Biochemist: The target is a Methanosarcinales protein annotated as the cytotoxic translational repressor of a toxin-antitoxin stability system, and the binder is a nanobody.

The target sequence is: MSYDVLIERNAIREIKKFPKHDIQRIKETLKKLPDFPTGLDVKKLAGTRNIYRVRAGDYRILVELEINTLKVFSVIHRKQAYK

The starting nanobody is: QVQLVESGGGSVQAGGSLRLSCAASGSTSSLRVMGWFRQAPGKEREGVAALWVDVGGTYYADSVKGRFTVSLDNAKNTVYLQMNSLKPEDTALYYCAATDEDDAFGPDPGDYDYWGQGTQVTVSA

A model of the two together, with the target as the first chain:
Amino acid sequence: MSYDVLIERNAIREIKKFPKHDIQRIKETLKKLPDFPTGLDVKKLAGTRNIYRVRAGDYRILVELEINTLKVFSVIHRKQAYK
Amino acid sequence: QVQLVESGGGSVQAGGSLRLSCAASGSTSSLRVMGWFRQAPGKEREGVAALWVDVGGTYYADSVKGRFTVSLDNAKNTVYLQMNSLKPEDTALYYCAATDEDDAFGPDPGDYDYWGQGTQVTVSA
């Protein structure tokens, strides 16, 4: 079963600020999200029930896993993902 | 260039459903984003839903989440907007829009290069 991928407004604003070649790399990872977690570098965030971090090169894609949906709520650079 | 033709508009009572279609023709292989906008009389054009063509990721305005679904049929170069649980406030002229720019995604009409002529949706109480 594959997931619907929903990109939240905050994530859209973050992605639009990145250089175009980084946007393309992020989109390559987003293309794999319907088959989550297959083929992805995934970690579950400690202290959460359903939030995961997916690695996309120097970027971290933050998703909330729902029944049939992955909600992408943030995309940040690895140096800012420490929090 | 790219031509967009909307269809599927009409009149429906509140609680009803409509499915809008937008057929794209011309140089469609370069399209990166397709989306739906709407404009009610006396109001600004607002983004309703958008889809990244190559990755399938979607965006919805808060006012339509859970009621509207955007989808793409790549074989027909056609994007759809399934509108369920319609309300009188959904009454508007609905436009299909598209762009060939990767970083133009979301609700900003200024990011879209190609526009259809619009199809009217009227929801009566």

Where is the site?

Structural biologist: It spans a target strand, V5 to E8, and a helical stretch from R9 to K31, where nonpolar side chains lie among basic ones. Numbering runs sequentially along each chain, without an antibody scheme. All structures and binding outcomes here are computer predictions, judged by a model's score for the interface.

Biochemist: Trial 1 is D54E+F105H. In the binder's CDR2, D54 forms a salt bridge with target K27, while F105 in CDR3 packs against target I7 and I12.

Structural biologist: Predicted binding is reduced, and the model cannot place the variant reliably. A longer acid may misalign the bridge, or polar histidine may suit the isoleucines poorly.

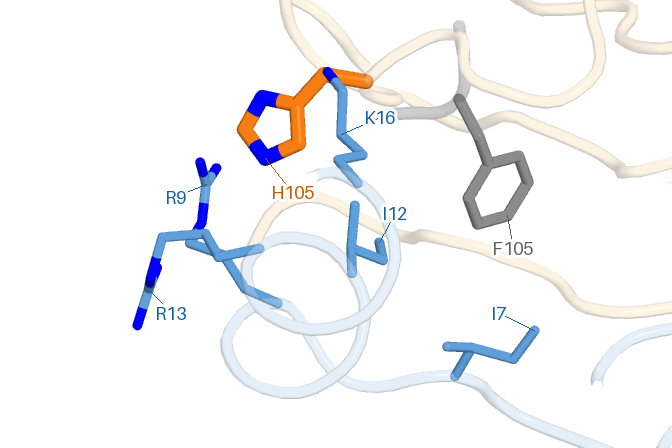
F105H laid onto the earlier design's pose near target I7 and I12, with the old side chain gray, the new one orange and target residues blue. The close-ups each come from a single predicted structure, whose polar contacts are dashed; some don't hold up in repeat predictions, and the text doesn't count them.

Biochemist: What about G57A, in CDR2? The glycine only grazes target V5 and I7.

Structural biologist: It is far superior by the score and becomes the running best. Alanine packs against both residues, so its methyl probably fills a small nonpolar gap. Binder D102 also gains packing against target K27, although binder R32 now lies near that like charge.

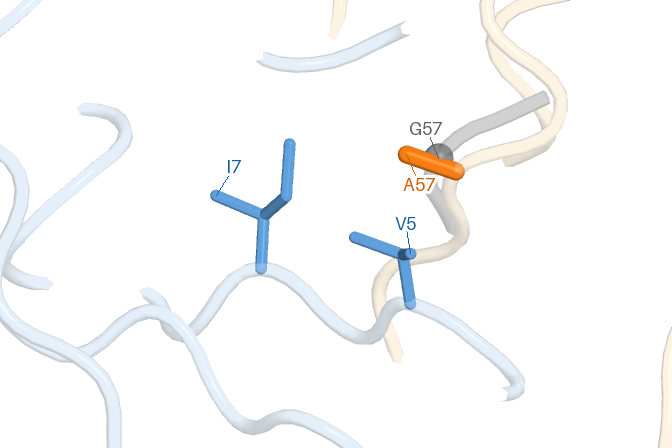
G57A with target V5 and I7.

Biochemist: Trial 3 is D54G. The aspartate pairs with target K27 and rests against K31.

Structural biologist: That is predicted to diminish binding sharply. Glycine loses the bridge and hardly reaches K31, which suggests that an acid beside these lysines matters.

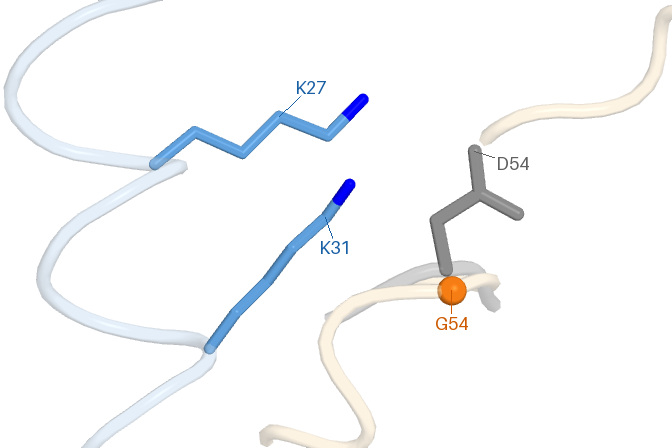
D54G with target K27 and K31.

Biochemist: And V55E+D102S? V55 in CDR2 contacts target K27, L30 and K31, while D102 in CDR3 packs and pairs with K27.

Structural biologist: The variant is predicted to bind much worse, with no dependable pose. Placing a charge against the leucine could be costly, as could removing a salt bridge.

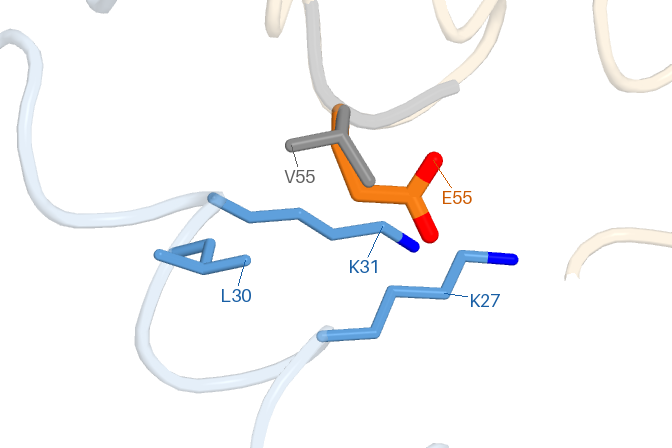
V55E laid onto the earlier design's pose, with target K27, L30 and K31.

Biochemist: Trial 5 is A57Y, replacing the methyl that sits against target V5 and I7.

Structural biologist: Predicted binding is greatly reduced, and the placement is uncertain. The ring is probably too large for the space.

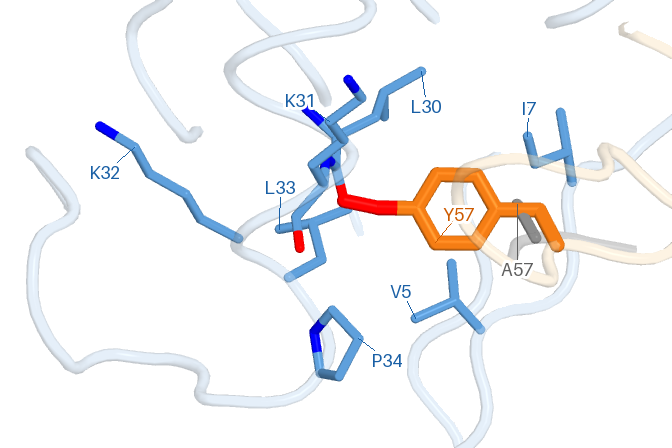
A57Y with target residues including V5, I7, L30 and K31.

Biochemist: How does A57V fare against the same target pair?

Structural biologist: Predicted binding is essentially unchanged, so alanine stays. Valine keeps both contacts and reaches target L30, and binder D102 gains a hydrogen bond to target Q24, but binder W52 loses target I7. The gains and loss may cancel.

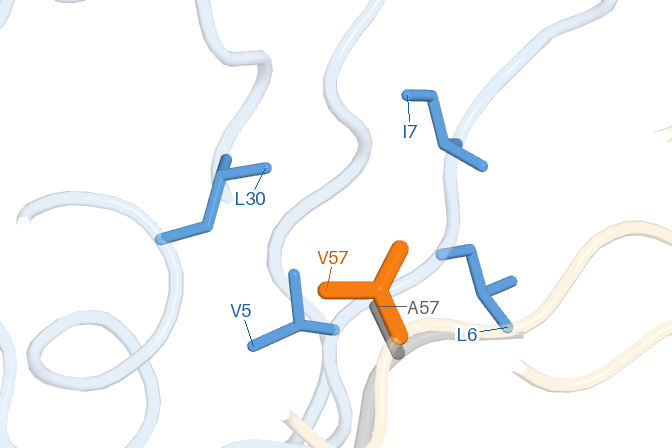
A57V with target V5, L6, I7 and L30.

Biochemist: Trial 7 is D54Q+A104Y. D54 bridges to target K27 and touches K31, while A104 in CDR3 just brushes target K16.

Structural biologist: It is far inferior by the score, even though binder R32 no longer lies near target K27. Glutamine only grazes K31, and tyrosine still scarcely meets K16. The missing salt bridge is a plausible cause, as with glycine, though tyrosine may contribute.

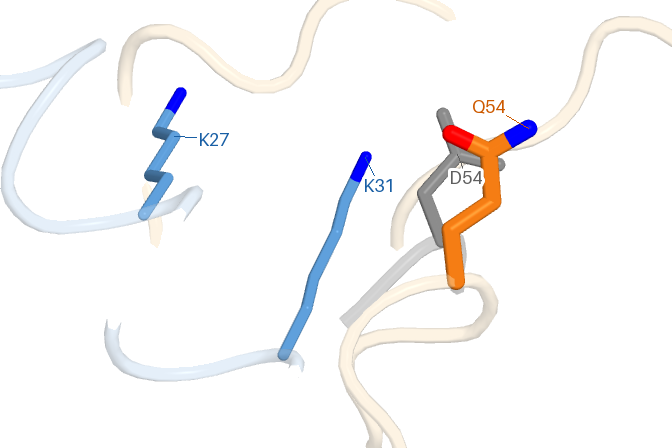
D54Q with target K27 and K31.

Biochemist: Next is P107Q+D111P, both in CDR3. P107 has marginal contact with target R9, and D111 pairs with target K16.

Structural biologist: Predicted binding is strongly reduced, and no trustworthy pose emerges. The pair removes an acid and relocates a proline, which could reshape the loop.

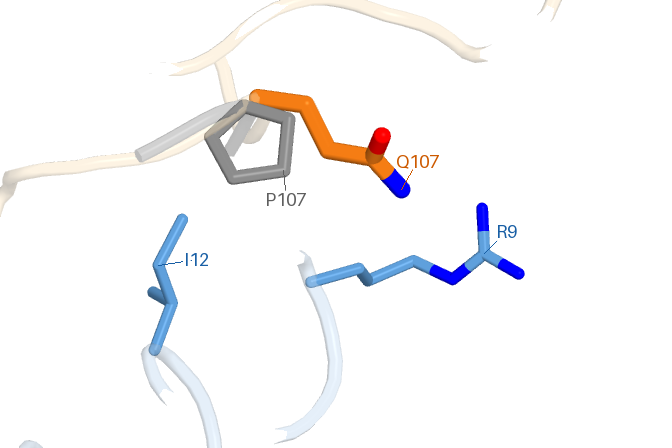
P107Q with target R9 and I12.

Biochemist: What of W52D+F105I? W52 in CDR2 lies against target I7, K27 and L30. F105 contacts I7 and I12 and has a backbone hydrogen bond to K16.

Structural biologist: This is predicted to bind far worse, again without a reliable placement. Losing both aromatics probably leaves the nonpolar patch poorly covered and puts a charge beside it.

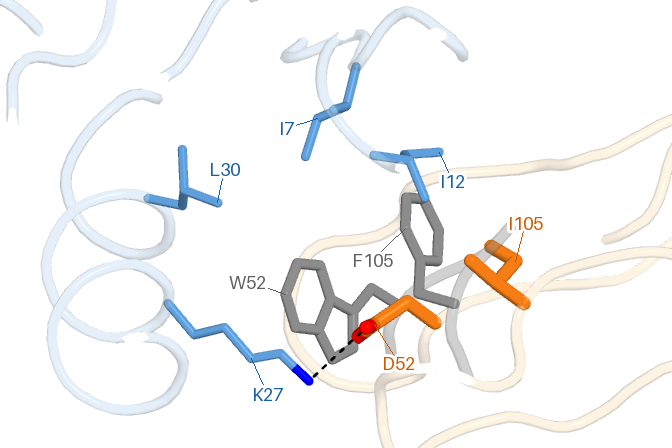
W52D+F105I with target I7, I12, K27 and L30.

Biochemist: Trial 10 is D102Y+D103E, in CDR3. D102 packs and pairs with target K27, and D103 pairs with target K20.

Structural biologist: The combination is inferior by the score. Tyrosine contacts target I23 instead of K27, while glutamate keeps the K20 bridge and adds packing there. Losing the K27 interaction may be the cost, but neither substitution is isolated.

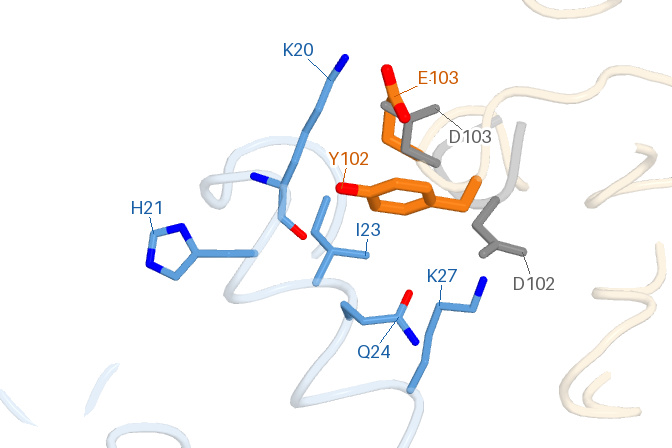
D102Y+D103E with target residues including K20, I23 and K27.

Biochemist: And A57I+D103E, changing the alanine against target V5 and I7 and the acid paired with K20?

Structural biologist: That is predicted to diminish binding. Glutamate again packs and pairs with K20. Isoleucine keeps V5 and I7 and reaches target L30, which binder V55 loses. Crowding is possible, but D103E appears in both this trial and the previous one and could also be responsible.

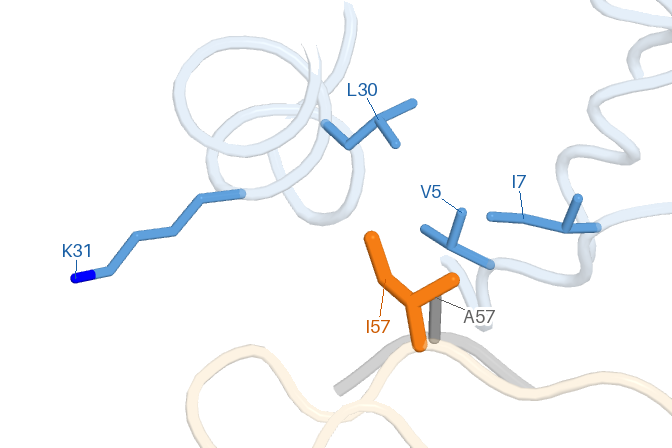
A57I with target V5, I7, L30 and K31.

Biochemist: Trial 12 is V55I+Y59D, in CDR2. V55 touches target K27, L30 and K31, and Y59 lies against R9 and I12.

Structural biologist: It is predicted to bind worse. Isoleucine loses K31, while aspartate keeps I12 and bridges to R9. Binder G47 and D102 gain backbone hydrogen bonds to target R9 and K27, respectively. However, binder W52 and D102 stop packing on K27, and F105 trades target I7 for I15. The new polar contacts apparently cannot offset the disturbed packing.

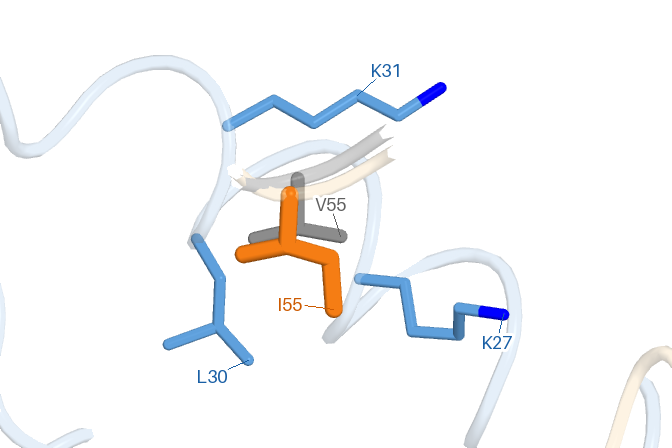
V55I with target K27, L30 and K31.

Biochemist: What does F105Y do? The phenylalanine contacts target I7 and I12, with a backbone hydrogen bond to K16.

Structural biologist: Predicted binding is sharply reduced. Tyrosine leaves both isoleucines and rests against K16, and binder W52 loses target K27. Only a hydroxyl is added, so this spot seems to need a wholly nonpolar ring.

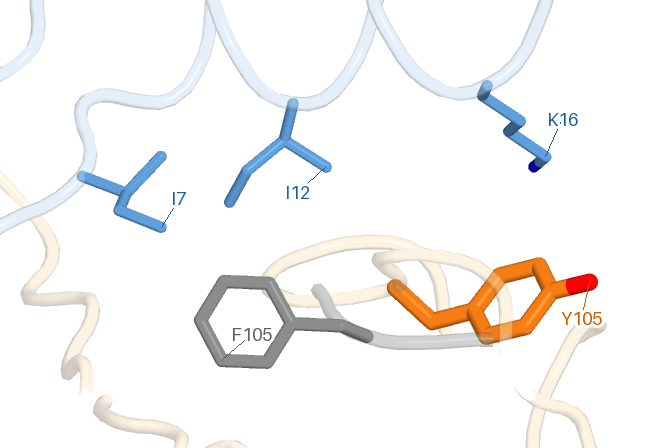
F105Y with target I7, I12 and K16.

Biochemist: Trial 14 is W52F+D108E. W52 touches target I7, K27 and L30, and D108 in CDR3 pairs with K16.

Structural biologist: The pair is predicted to boost binding and becomes the running best. Phenylalanine packs against target I7 and I12, and glutamate bridges to R9 instead. Binder D54 adds packing on target K27, and binder R32 is no longer near that lysine. Binder D102 exchanges its K27 packing and bridge for backbone hydrogen bonds to target Q24 and K27. The smaller ring and longer acid may allow a better fit, but their effects cannot be separated.

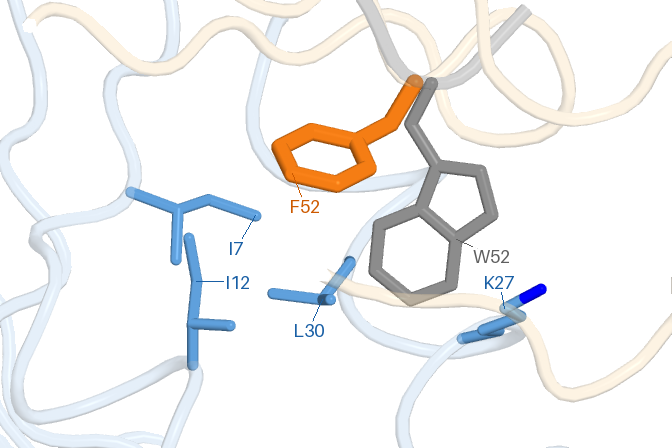
W52F with target I7, I12, K27 and L30.

Biochemist: Then comes D54W+V55D. D54 packs and pairs with target K27, and V55 contacts K27, L30 and K31.

Structural biologist: The result is far inferior by the score, with no convincing pose. Shifting the acid along one position probably sacrifices the bridge and puts charge against the leucine.

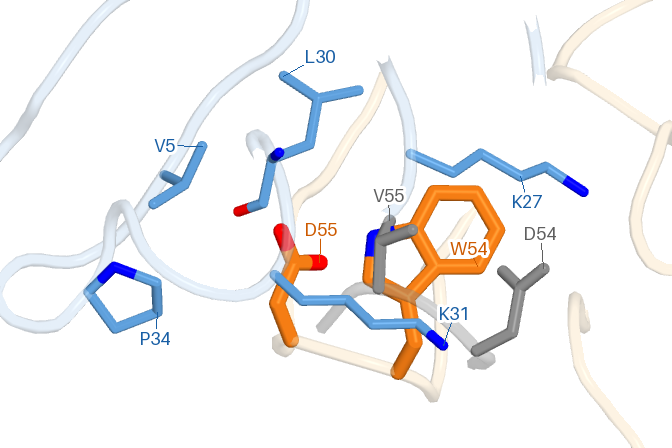
D54W+V55D with target residues including K27, L30 and K31.

Biochemist: And D54Y+V55W, at those same contacts with target K27, L30 and K31?

Structural biologist: It is predicted to bind much worse. Tyrosine only skims K31, while tryptophan contacts target I7, L30 and K31. Binder A57 and F105 both lose I7, with F105 gaining target I23, and binder D102 loses its bond to Q24. The bridge is gone, and the indole may displace its neighbors.

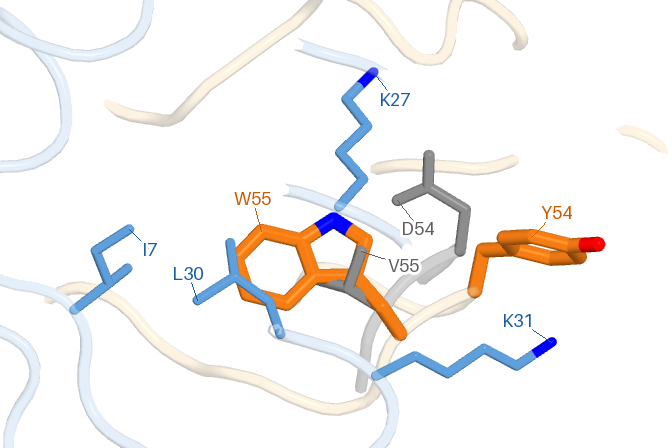
D54Y+V55W with target I7, K27, L30 and K31.

Biochemist: Trial 17 is Y59F+P107V. Y59 hydrogen-bonds to target R9 and packs against R9 and I12, while P107 now touches I12.

Structural biologist: Predicted binding is improved, making this the running best. Phenylalanine keeps both packing contacts without the hydrogen bond, valine retains I12, and binder A104 gains a backbone hydrogen bond to target K27. Replacing proline might let the loop settle, but the contacts do not show which substitution helps.

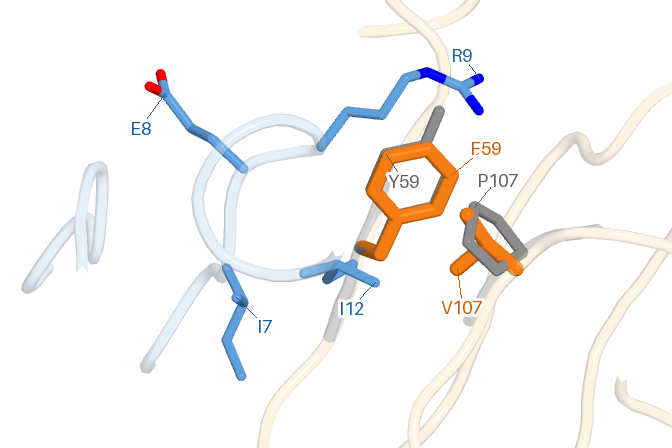
Y59F+P107V with target I7, E8, R9 and I12.

Biochemist: Which design is best overall?

Structural biologist: The one carrying W52F+G57A+Y59F+P107V+D108E. It is predicted to bind far better than the start, with a confidently modelled interface.

Its sequence is: QVQLVESGGGSVQAGGSLRLSCAASGSTSSLRVMGWFRQAPGKEREGVAALFVDVGATFYADSVKGRFTVSLDNAKNTVYLQMNSLKPEDTALYYCAATDEDDAFGVEPGDYDYWGQGTQVTVSA

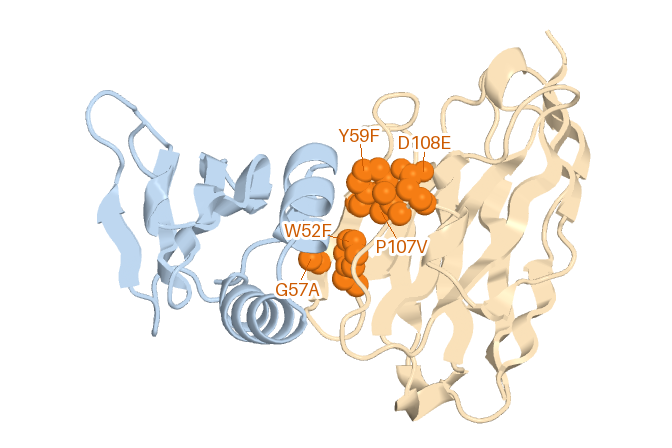
The final complex, with the target pale blue, the binder pale orange and side chains that differ from the start as orange spheres.

Biochemist: So what does this target want from a binder?

Structural biologist: The predictions favor nonpolar packing surrounded by well-placed acids. Binder F105 covers target I7, I12, I15, K27 and L30, while binder F52, F59 and V107 also meet I12. Binder V55 sits against target K27, L30 and K31. Position 57 suits a small nonpolar side chain, alanine or valine, beside binder T58, whose backbone pairs with the target strand at V5 and I7.

Around that center, binder D54, E108 and D111 bridge to target K27, R9 and K16, respectively, and binder D102 and A104 add backbone hydrogen bonds.

Single substitutions argue against removing the D54 side chain, putting a large ring at 57 or adding a hydroxyl to F105. Less decisively, the paired substitutions argue against acids at binder positions 52, 55 and 59, and against extra bulk at 55.